# Nanobody substitutions against the anti-sigma F factor antagonist

The target is the anti-sigma F factor antagonist from Bacillota.

Target sequence: MEIEKLICDDCLIMRLRGELDHHQAEQVRAAADEALQDKGLQRLILNLGGLSFMDSAGIGVILGRYKQMQQRQGQMAICEIPRAVAKVLEISGIPRVIPFYKSEIEALRQTARGAAVKRRARQR

Starting nanobody, numbered sequentially: EVQLVESGGGLVQAGGSLRLSCVASGIDIADSVNAWYRQPPGNERDWVATILGDLTFYADSVKGRFTVSRDNAKNTLYLQMNSLEPEDTATYYCWDFLENIWGQGTLVTVSS

Computed backbone of the complex, before any changes:
Amino acid sequence: MEIEKLICDDCLIMRLRGELDHHQAEQVRAAADEALQDKGLQRLILNLGGLSFMDSAGIGVILGRYKQMQQRQGQMAICEIPRAVAKVLEISGIPRVIPFYKSEIEALRQTARGAAVKRRARQR
Amino acid sequence: EVQLVESGGGLVQAGGSLRLSCVASGIDIADSVNAWYRQPPGNERDWVATILGDLTFYADSVKGRFTVSRDNAKNTLYLQMNSLEPEDTATYYCWDFLENIWGQGTLVTVSS
């Protein structure tokens, strides 16, 4: 499993490549938890384009990050869902609460609109 | 051999409550992802709730009224439905991630 982290403005981008099993799920959770200690990060994008496999632990990582972003009143998006995991991810109900985008660029643009609205509401 | 069986559906008045059960056999659901779906008459299946361990999440239309839970010792998934509305009328299905299987469904009818 390769985990790449990028910070763009207030957004943490995590690119995952390989198999997301019980061992790798703990690595992703730890990497996200460490980066999100920076309270300035209000958006999380998970890029799943490199995944070949995901089990229930991987679903748990996604759901755990969703709850974490809800608690900080931030946003989360997923992008580049590979065919290998698309069906099971869809049935899990995750797409009904976390927006999915075709590309990382689209995810950045769409969550930036939401982030800008939240920043304006919180200014003052 | 692997099977999910829903039960607990029936006719209930608006404002009432029901508890649905989904008994799993041939698999252990303890570390799986489970979901409830519902299919209103003449419509597509629609997601209701998902559970993995302590993590739960719900469709907006049922938040605060429905609670999904599991009893791992009984290998059973539950859906507690409170404050039922006629719009909740549907066949309710449970789903399991490990085997990617569905139950046969249990009908819930909510009358006004």
């Amino acid at each position: 499993m390769e985990i790449e982290k990028l910070i763009c403005d207030d957004c943490l981008i995590m690119r995952l490549r390989g198999e997301l099993d019980h061992h790798q799920a703990e690595q992703v959770r730890a990497a996200a938890d460490e980066a999100l200690q920076d309270k300035g990060l209000q958006r999380l994008i998970l890029n799943l384009g490199g995944l070949s496999f995901m089990d229930s632990a991987g679903i748990g990582v996604i759901l755990g990050r969703y709850k974490q972003m809800q608690q900080r009143q931030g946003q989360m998006a997923i992008c580049e869902i590979p065919r290998a995991v698309a069906k099971v991810l869809e049935i899990s109900g995750i797409p009904r609460v976390i927006p999915f985008y075709k590309s990382e660029i689209e995810a950045l643009r769409q969550t930036a609109r939401g982030a800008a609205v939240k920043r304006r509401a919180r200014q003052r | 051999e692997v099977q999910l069986v829903e039960s607990g559906g029936g006719l209930v008045q608006a404002g009432g409550s029901l508890r649905l059960s989904c008994v799993a056999s041939g698999i252990d659901i303890a570390d799986s992802v489970n979901a409830w779906y519902r299919q209103p008459p003449g419509n597509e299946r629609d997601w209701v709730a998902t559970i993995l361990g302590d993590l739960t999440f719900y469709a907006d239309s049922v938040k605060g009224r429905f609670t999904v839970s599991r009893d791992n010792a009984k290998n059973t998934l539950y859906l507690q439905m409170n404050s039922l509305e006629p719009e909740d009328t549907a066949t309710y299905y449970c789903w399991d991630f490990l085997e990617n299987i569905w139950g046969q469904g249990t009908l819930v009818t909510v009358s006004s």

All structures and binding changes here are computed predictions, not lab measurements.

## Round 1: T50I, T56S, F97Y

With T50I, T56S and F97Y, predicted affinity falls far below that of the starting design, which remains the template. In the template, CDR2 Thr50 hydrogen-bonds to the backbone of target Ser92, CDR2 Thr56 has no stable contact, and CDR3 Phe97 lies against target Asp55, Ser56, Ile59 and Val88. The variant has no reliable pose, so the cause is unresolved.

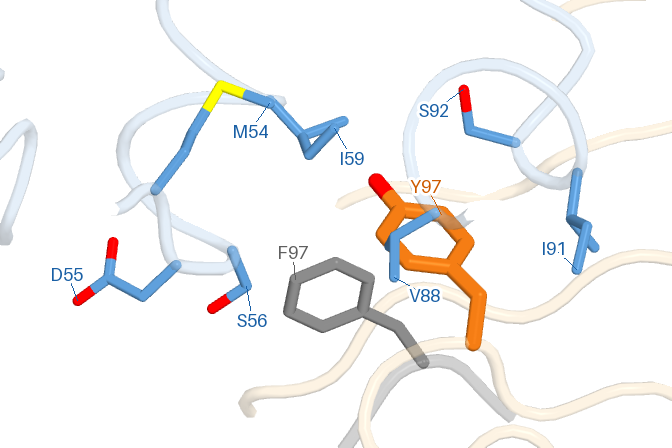
F97Y, laid onto the template's pose near target Asp55, Ser56, Ile59 and Val88, with the old side chain gray, the new one orange and target residues blue. Dashes in these pictures mark polar contacts in a single prediction; the discussion ignores those that don't recur across predictions.

## Round 2: F57L

Given F57L, the variant is expected to bind far better than the template, and replaces it. In CDR2, Leu57 keeps the ring's contacts with target Leu63, Ile94 and Val97, trading Gly93 for Tyr66. Binder Trp95 loses touch with target Ser92. A smaller, branched side chain may fit this largely aliphatic patch more comfortably.

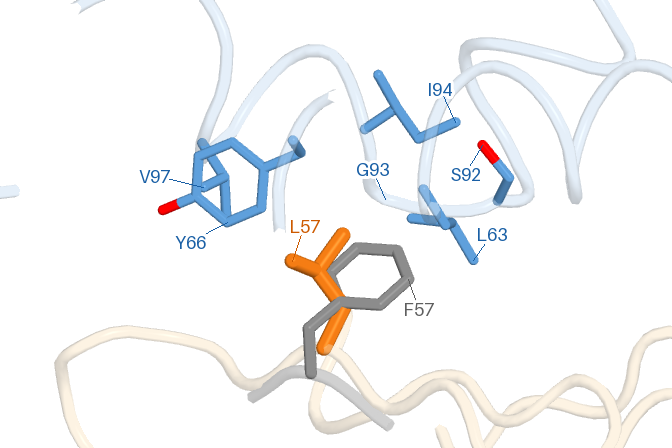
F57L beside target Leu63, Tyr66, Gly93, Ile94 and Val97.

## Round 3: L55S

In a word, the prediction for L55S is worse, so the template stays. CDR2 Leu55 covers target Leu63 and Gly64, while serine reaches only Leu63. Binder Leu52 picks up Leu63, but that apparently does not repay the lost nonpolar cover on this helix.

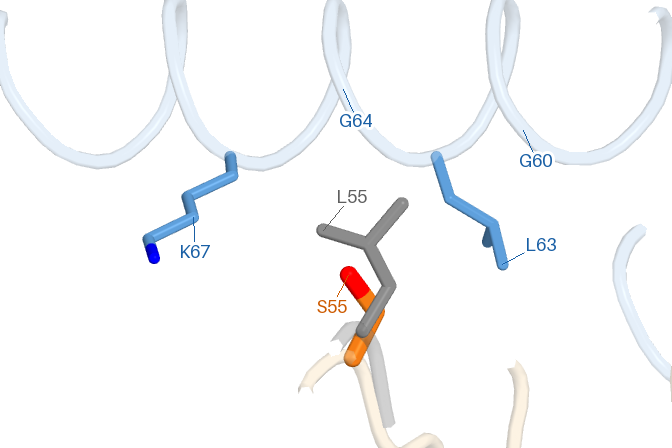
L55S beside target Leu63 and Gly64.

## Round 4: L55Y, L57F

L55Y with L57F leaves predicted affinity about the same, and the template is kept. Tyr55 extends leucine's reach to target Lys67, while Phe57 trades target Tyr66 back for Gly93. Binder Leu52, Trp95 and Phe97 gain contacts with target Leu63, Ser92 and Ile59, respectively. Since Phe57 was the poorer choice in round 2, a ring at 55 may be offsetting its cost.

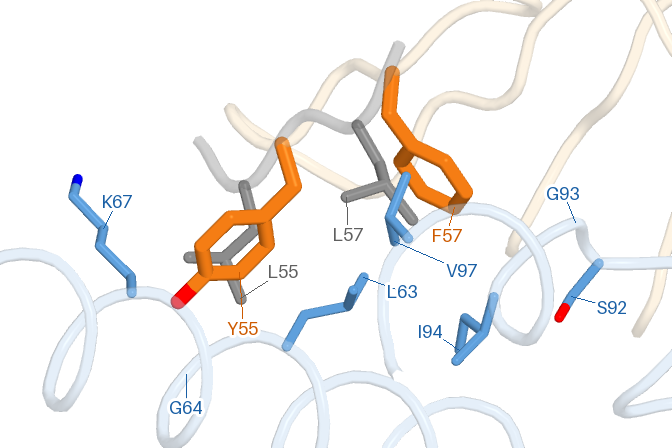
L55Y and L57F beside target Leu63, Gly64, Lys67, Ile94 and Val97.

## Round 5: L55N, L57V

With L55N and L57V, computed affinity drops steeply, and neither is kept. Asn55 lets go of target Gly64, and Val57 no longer reaches target Ile94. Both offer less hydrophobic surface than leucine, which probably outweighs the new contacts of binder Trp95 with target Ser92 and binder Phe97 with target Ile59.

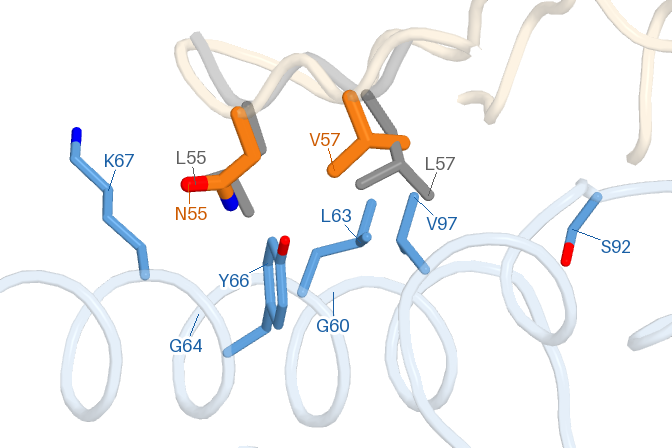
L55N and L57V beside target Leu63, Gly64, Tyr66 and Val97.

## Round 6: F97Y

Given F97Y alone, the variant is expected to fall short of the template and is dropped. Tyr97 keeps target Asp55, Ser56 and Val88, adds Ile59, and hydrogen-bonds to the backbone of Met54. These contacts do not explain the loss, though stripping water from the hydroxyl might cost more than the bond returns.

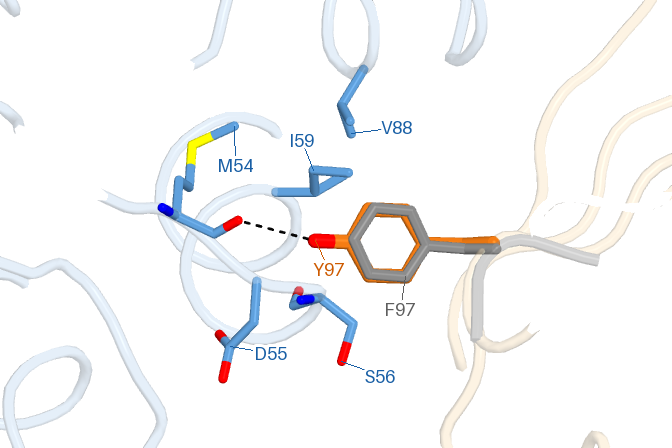
F97Y beside target Met54, Asp55, Ser56, Ile59 and Val88.

## Round 7: Y58L, F97T, N100Y

For Y58L, F97T and N100Y, the predicted verdict is much worse, and the template stands. Binder Tyr58 and Asn100 only graze target Val97 and Ile91, respectively. Shrinking the better-engaged Phe97 to threonine is a plausible cause, but the substitutions come together and the variant cannot be placed reliably.

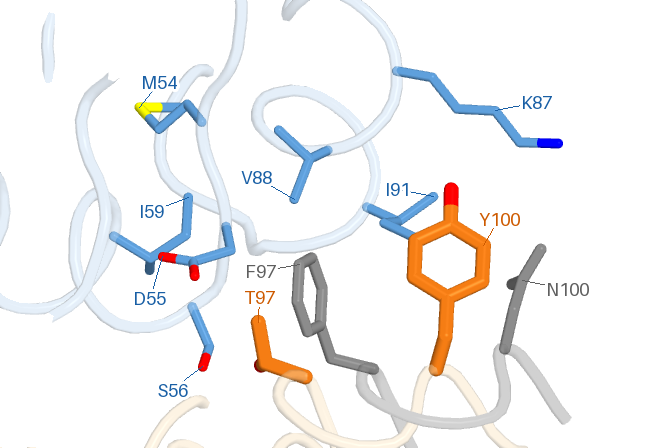
F97T and N100Y near target Ser56, Ile59, Val88 and Ile91.

## Round 8: L52F, L55F

L52F with L55F boosts predicted affinity, and the pair enters the template. In CDR2, Leu52 only brushes target Ser56, Ile59 and Gly60, whereas Phe52 settles against them and Leu63. Phe55 adds target Lys67 to Leu63 and Gly64, while binder Val33 loses target Ser56.

Glycines leave open patches on a helix where flat rings can lie close. That may explain the gain, although neither substitution is isolated.

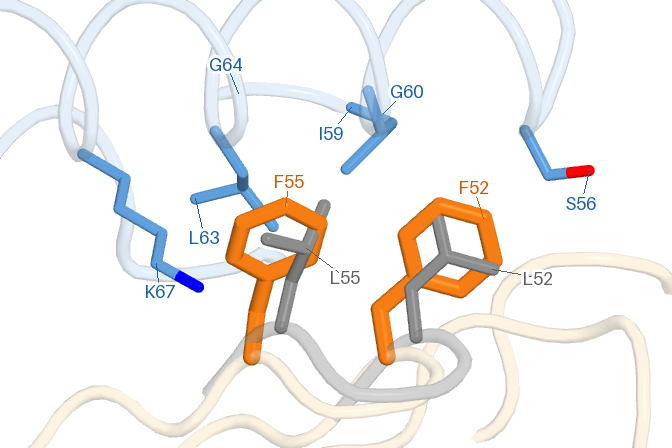
L52F and L55F along target Ser56, Ile59, Gly60, Leu63, Gly64 and Lys67.

## Round 9: F55G

With F55G, modelled affinity decreases sharply, so Phe55 stays. Glycine holds none of the ring's contacts with target Leu63, Gly64 and Lys67. Binder Phe52 also loses target Ile59, though binder Val33 regains target Ser56. The ring at 55 seems to supply important packing and may also steady its neighbor.

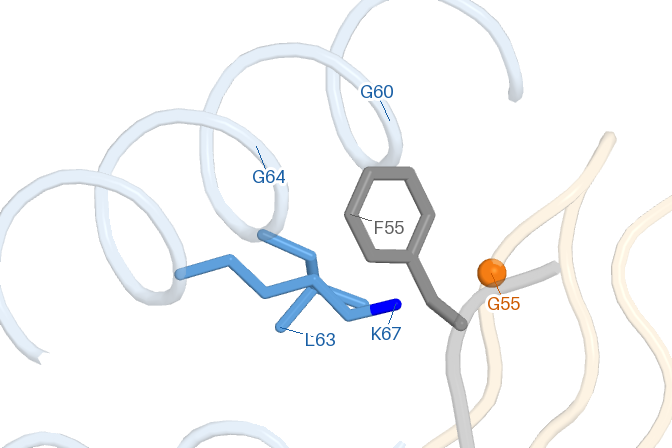
F55G beside target Leu63, Gly64 and Lys67.

## Round 10: F52L, L57M, N100R

Given F52L, L57M and N100R, the variant is expected to bind far more weakly, and none is kept. It removes the Phe52 ring from the target helix, alters the Leu57 fit near target Ile94 and Val97, and puts a charge near target Ile91. Without a dependable pose, these effects cannot be separated.

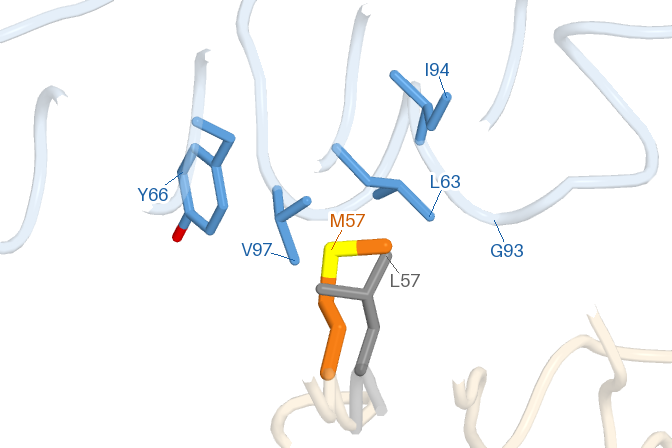
L57M beside target Leu63, Tyr66, Ile94 and Val97.

## Round 11: V33L

The prediction for V33L comes out roughly neutral, so the template is unchanged. In CDR1, Val33 touches target Ile59, while Leu33 meets Ser92 instead. Binder Leu57 also loses target Leu63. The packing appears to shift with no net benefit.

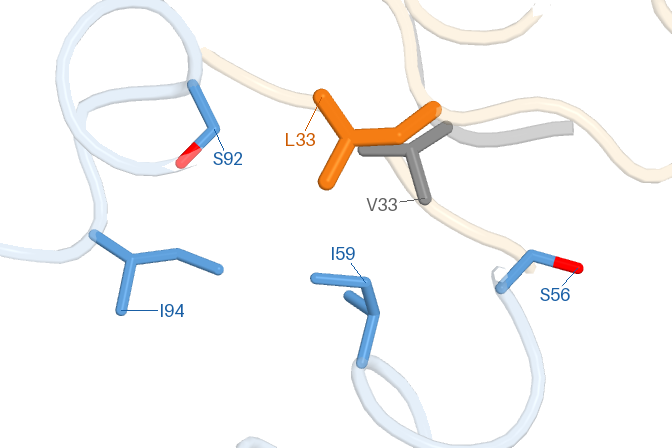
V33L near target Ile59 and Ser92.

## Round 12: L57P, F97Q, L98I

L57P, F97Q and L98I severely compromise predicted affinity and are discarded. No credible pose emerges. Proline could distort CDR2, and glutamine brings a polar amide toward target Ile59 and Val88, while CDR3 Leu98 has no lasting contact to lose. The first two are likelier causes, but neither is isolated.

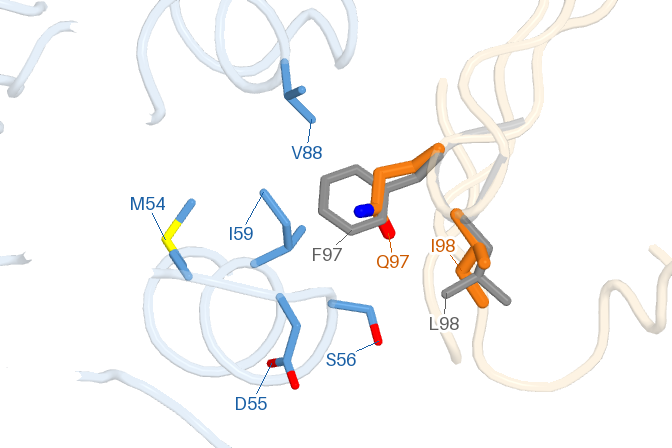
F97Q and L98I, laid onto the template's pose near target Ser56, Ile59 and Val88.

## Round 13: F52H, W95H

With F52H and W95H, predicted affinity is greatly reduced, and the template holds. His52 retains only target Gly60. In CDR3, His95 keeps target Ile91 but loses the tryptophan's contacts with Val88 and Ser92. Binder Phe97 exchanges target Asp55 for Ile91 and Ser92, and framework Trp102 loses Ile91. These smaller, more polar rings probably cover the hydrophobic surface poorly.

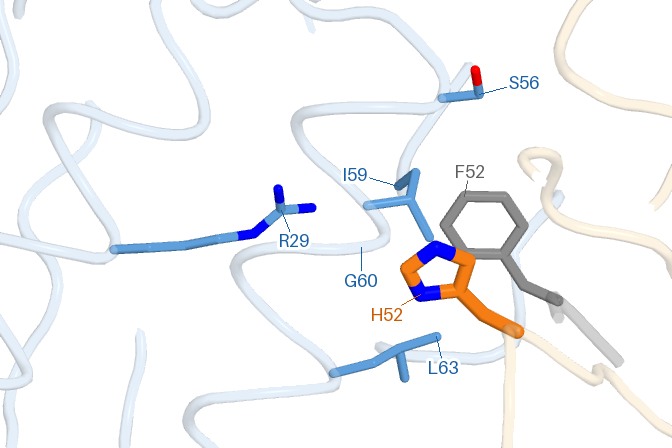
F52H beside target Ser56, Ile59, Gly60 and Leu63.

## Round 14: V33F, L98M

Given V33F and L98M, the variant is expected to fall well short of the template and is set aside. Phe33 keeps target Ile59 and adds Ser92, Met98 skims target Ser56, and framework Trp47 loses target Val97. The contacts explain little, though a ring at 33 may crowd the interface.

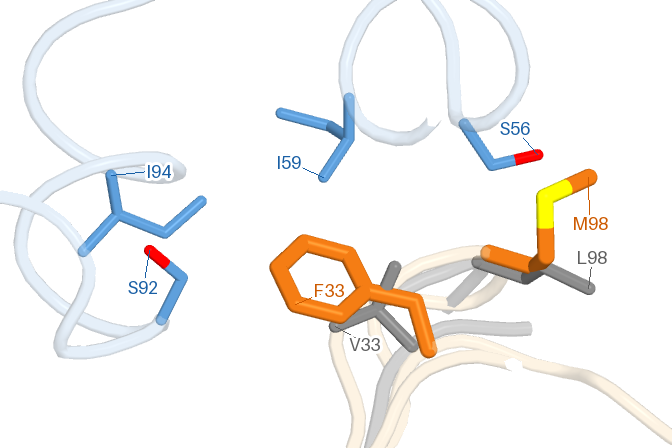
V33F and L98M near target Ser56, Ile59 and Ser92.

## Round 15: F55Y

In a word, F55Y is predicted to be neutral, so Phe55 remains. Tyrosine covers the same target Leu63, Gly64 and Lys67. Binder Thr50 adds packing against target Ser92, while binder Leu57 loses target Tyr66. The ring seems to be what counts here, with the hydroxyl simply tolerated.

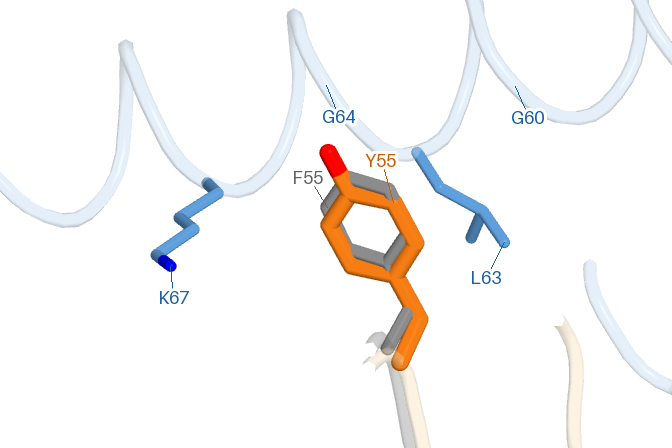
F55Y beside target Leu63, Gly64 and Lys67.

## Round 16: D31N, V33L, F97M

Together, D31N, V33L and F97M raise predicted affinity and give a new template. In CDR1, the backbone hydrogen bond from Asp31 to target Ser56 fades to a glancing contact with Asn31. Leu33 again swaps target Ile59 for Ser92, and binder Leu57 loses target Leu63. Met97 keeps target Ile59 and Val88 but releases Asp55 and Ser56.

Lost contacts do not explain a gain, though flexible methionine may suit these aliphatic partners. V33L alone was neutral, which points to the other substitutions or to the combination.

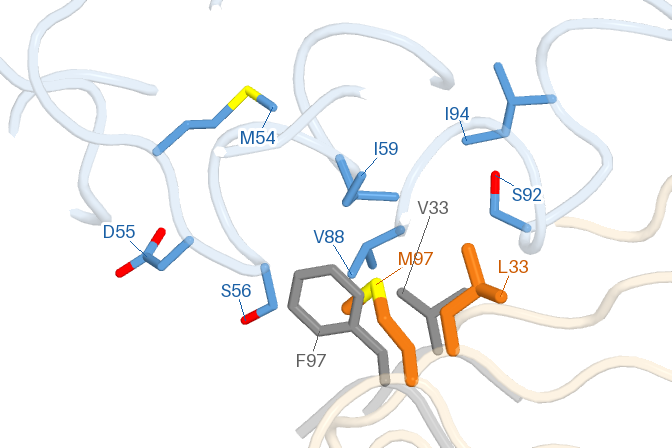
V33L and F97M near target Ser56, Ile59, Val88 and Ser92.

## Round 17: F55S

With F55S, computed affinity lands far below the template's, so the ring stays. Serine touches target Leu63 but gives up Gly64 and Lys67. The penalty exceeds that of round 3, consistent with phenylalanine having more packing to lose than leucine.

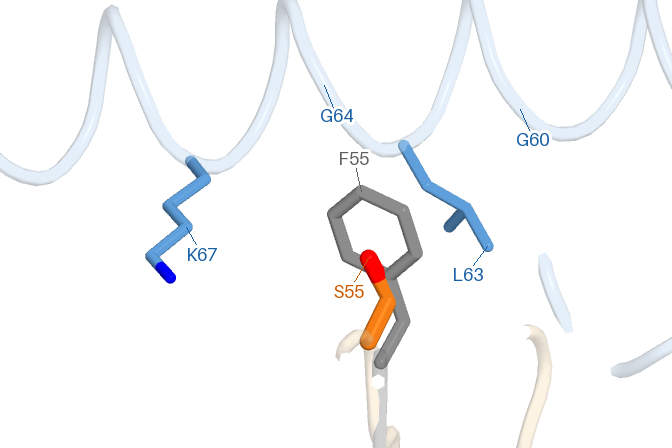
F55S beside target Leu63, Gly64 and Lys67.

## Round 18: L57Y

Given L57Y, the variant is expected to bind much more weakly, and Leu57 is retained. Tyr57 keeps target Ile94 and Val97, adds Leu63 and Gly93, and hydrogen-bonds to the Ser92 backbone. Binder Leu33 gains target Ile59, but binder Trp95 loses target Val88 and Ser92. As in round 2, leucine is favored over a ring, whose bulk here may disturb packing elsewhere.

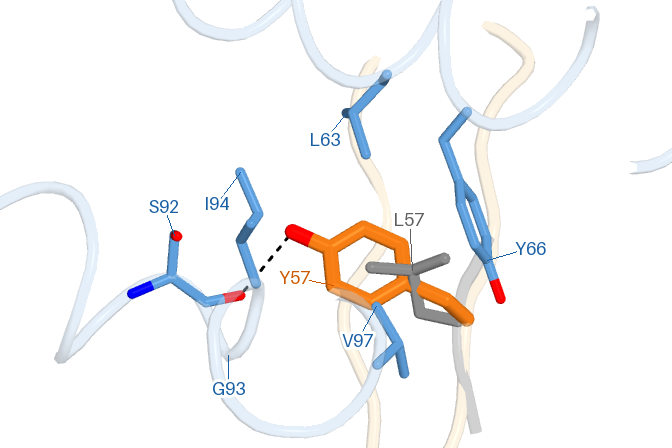
L57Y beside target Leu63, Ser92, Gly93, Ile94 and Val97.

## Round 19: T50I

The predicted verdict on T50I is far worse, leaving the template unchanged. Isoleucine is bulkier than threonine and lacks the hydroxyl for bonding to the backbone of target Ser92. The variant has no trustworthy pose, suggesting that this small polar anchor helps position the binder. It may also have contributed to the result in round 1.

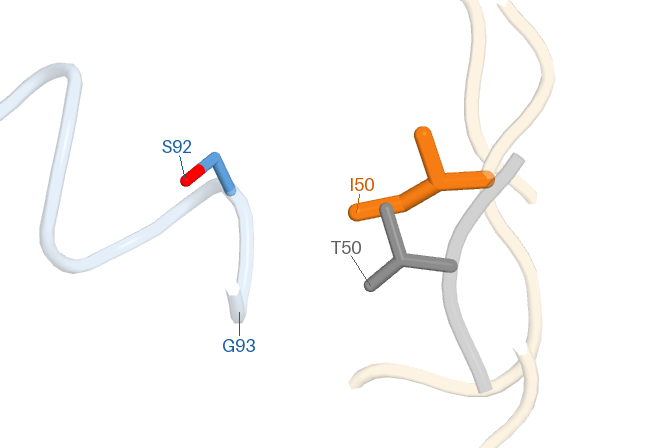
T50I near target Ser92 and Gly93.

## The final design

The best design comes from round 16 and carries D31N, V33L, L52F, L55F, F57L and F97M. It has a confidently modelled interface and is predicted to bind far better than the start.

Final sequence: EVQLVESGGGLVQAGGSLRLSCVASGIDIANSLNAWYRQPPGNERDWVATIFGDFTLYADSVKGRFTVSRDNAKNTLYLQMNSLEPEDTATYYCWDMLENIWGQGTLVTVSS

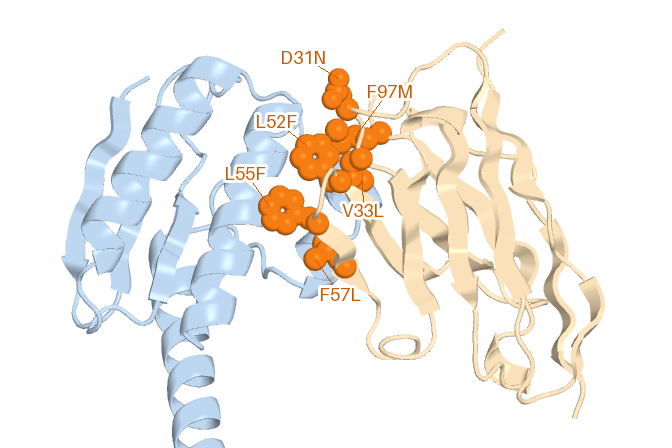
The final complex, with the target pale blue, the binder pale orange and side chains that differ from the start as orange spheres.

## What this target wants from a binder

The predictions favor close hydrophobic cover of the target's helices. Along target Ser56 to Lys67, that means phenylalanine at binder position 52 and phenylalanine or tyrosine at 55. Against target Ile94 and Val97, they favor leucine at 57. Near target Ile59, Val88 and Ile91, they support Trp95 and a nonpolar residue at 97, with methionine's advantage seen only in combination. Position 33 accepts valine or leucine.

Binder Thr50 appears to be a key polar anchor to the target's Ser92 backbone. The framework also contributes, though these positions were never varied: Tyr37 hydrogen-bonds to the backbone of target Ile91, Asp46 forms a salt bridge with target Arg96, Trp47 covers target Gly93, Arg96 and Val97, and Trp102 rests against target Ile91.

The predictions argue against small residues at 55, isoleucine at 50, and tyrosine at 57 or 97. Both of those tyrosines add a hydrogen bond yet lower predicted affinity, so fit appears to matter more than extra contacts.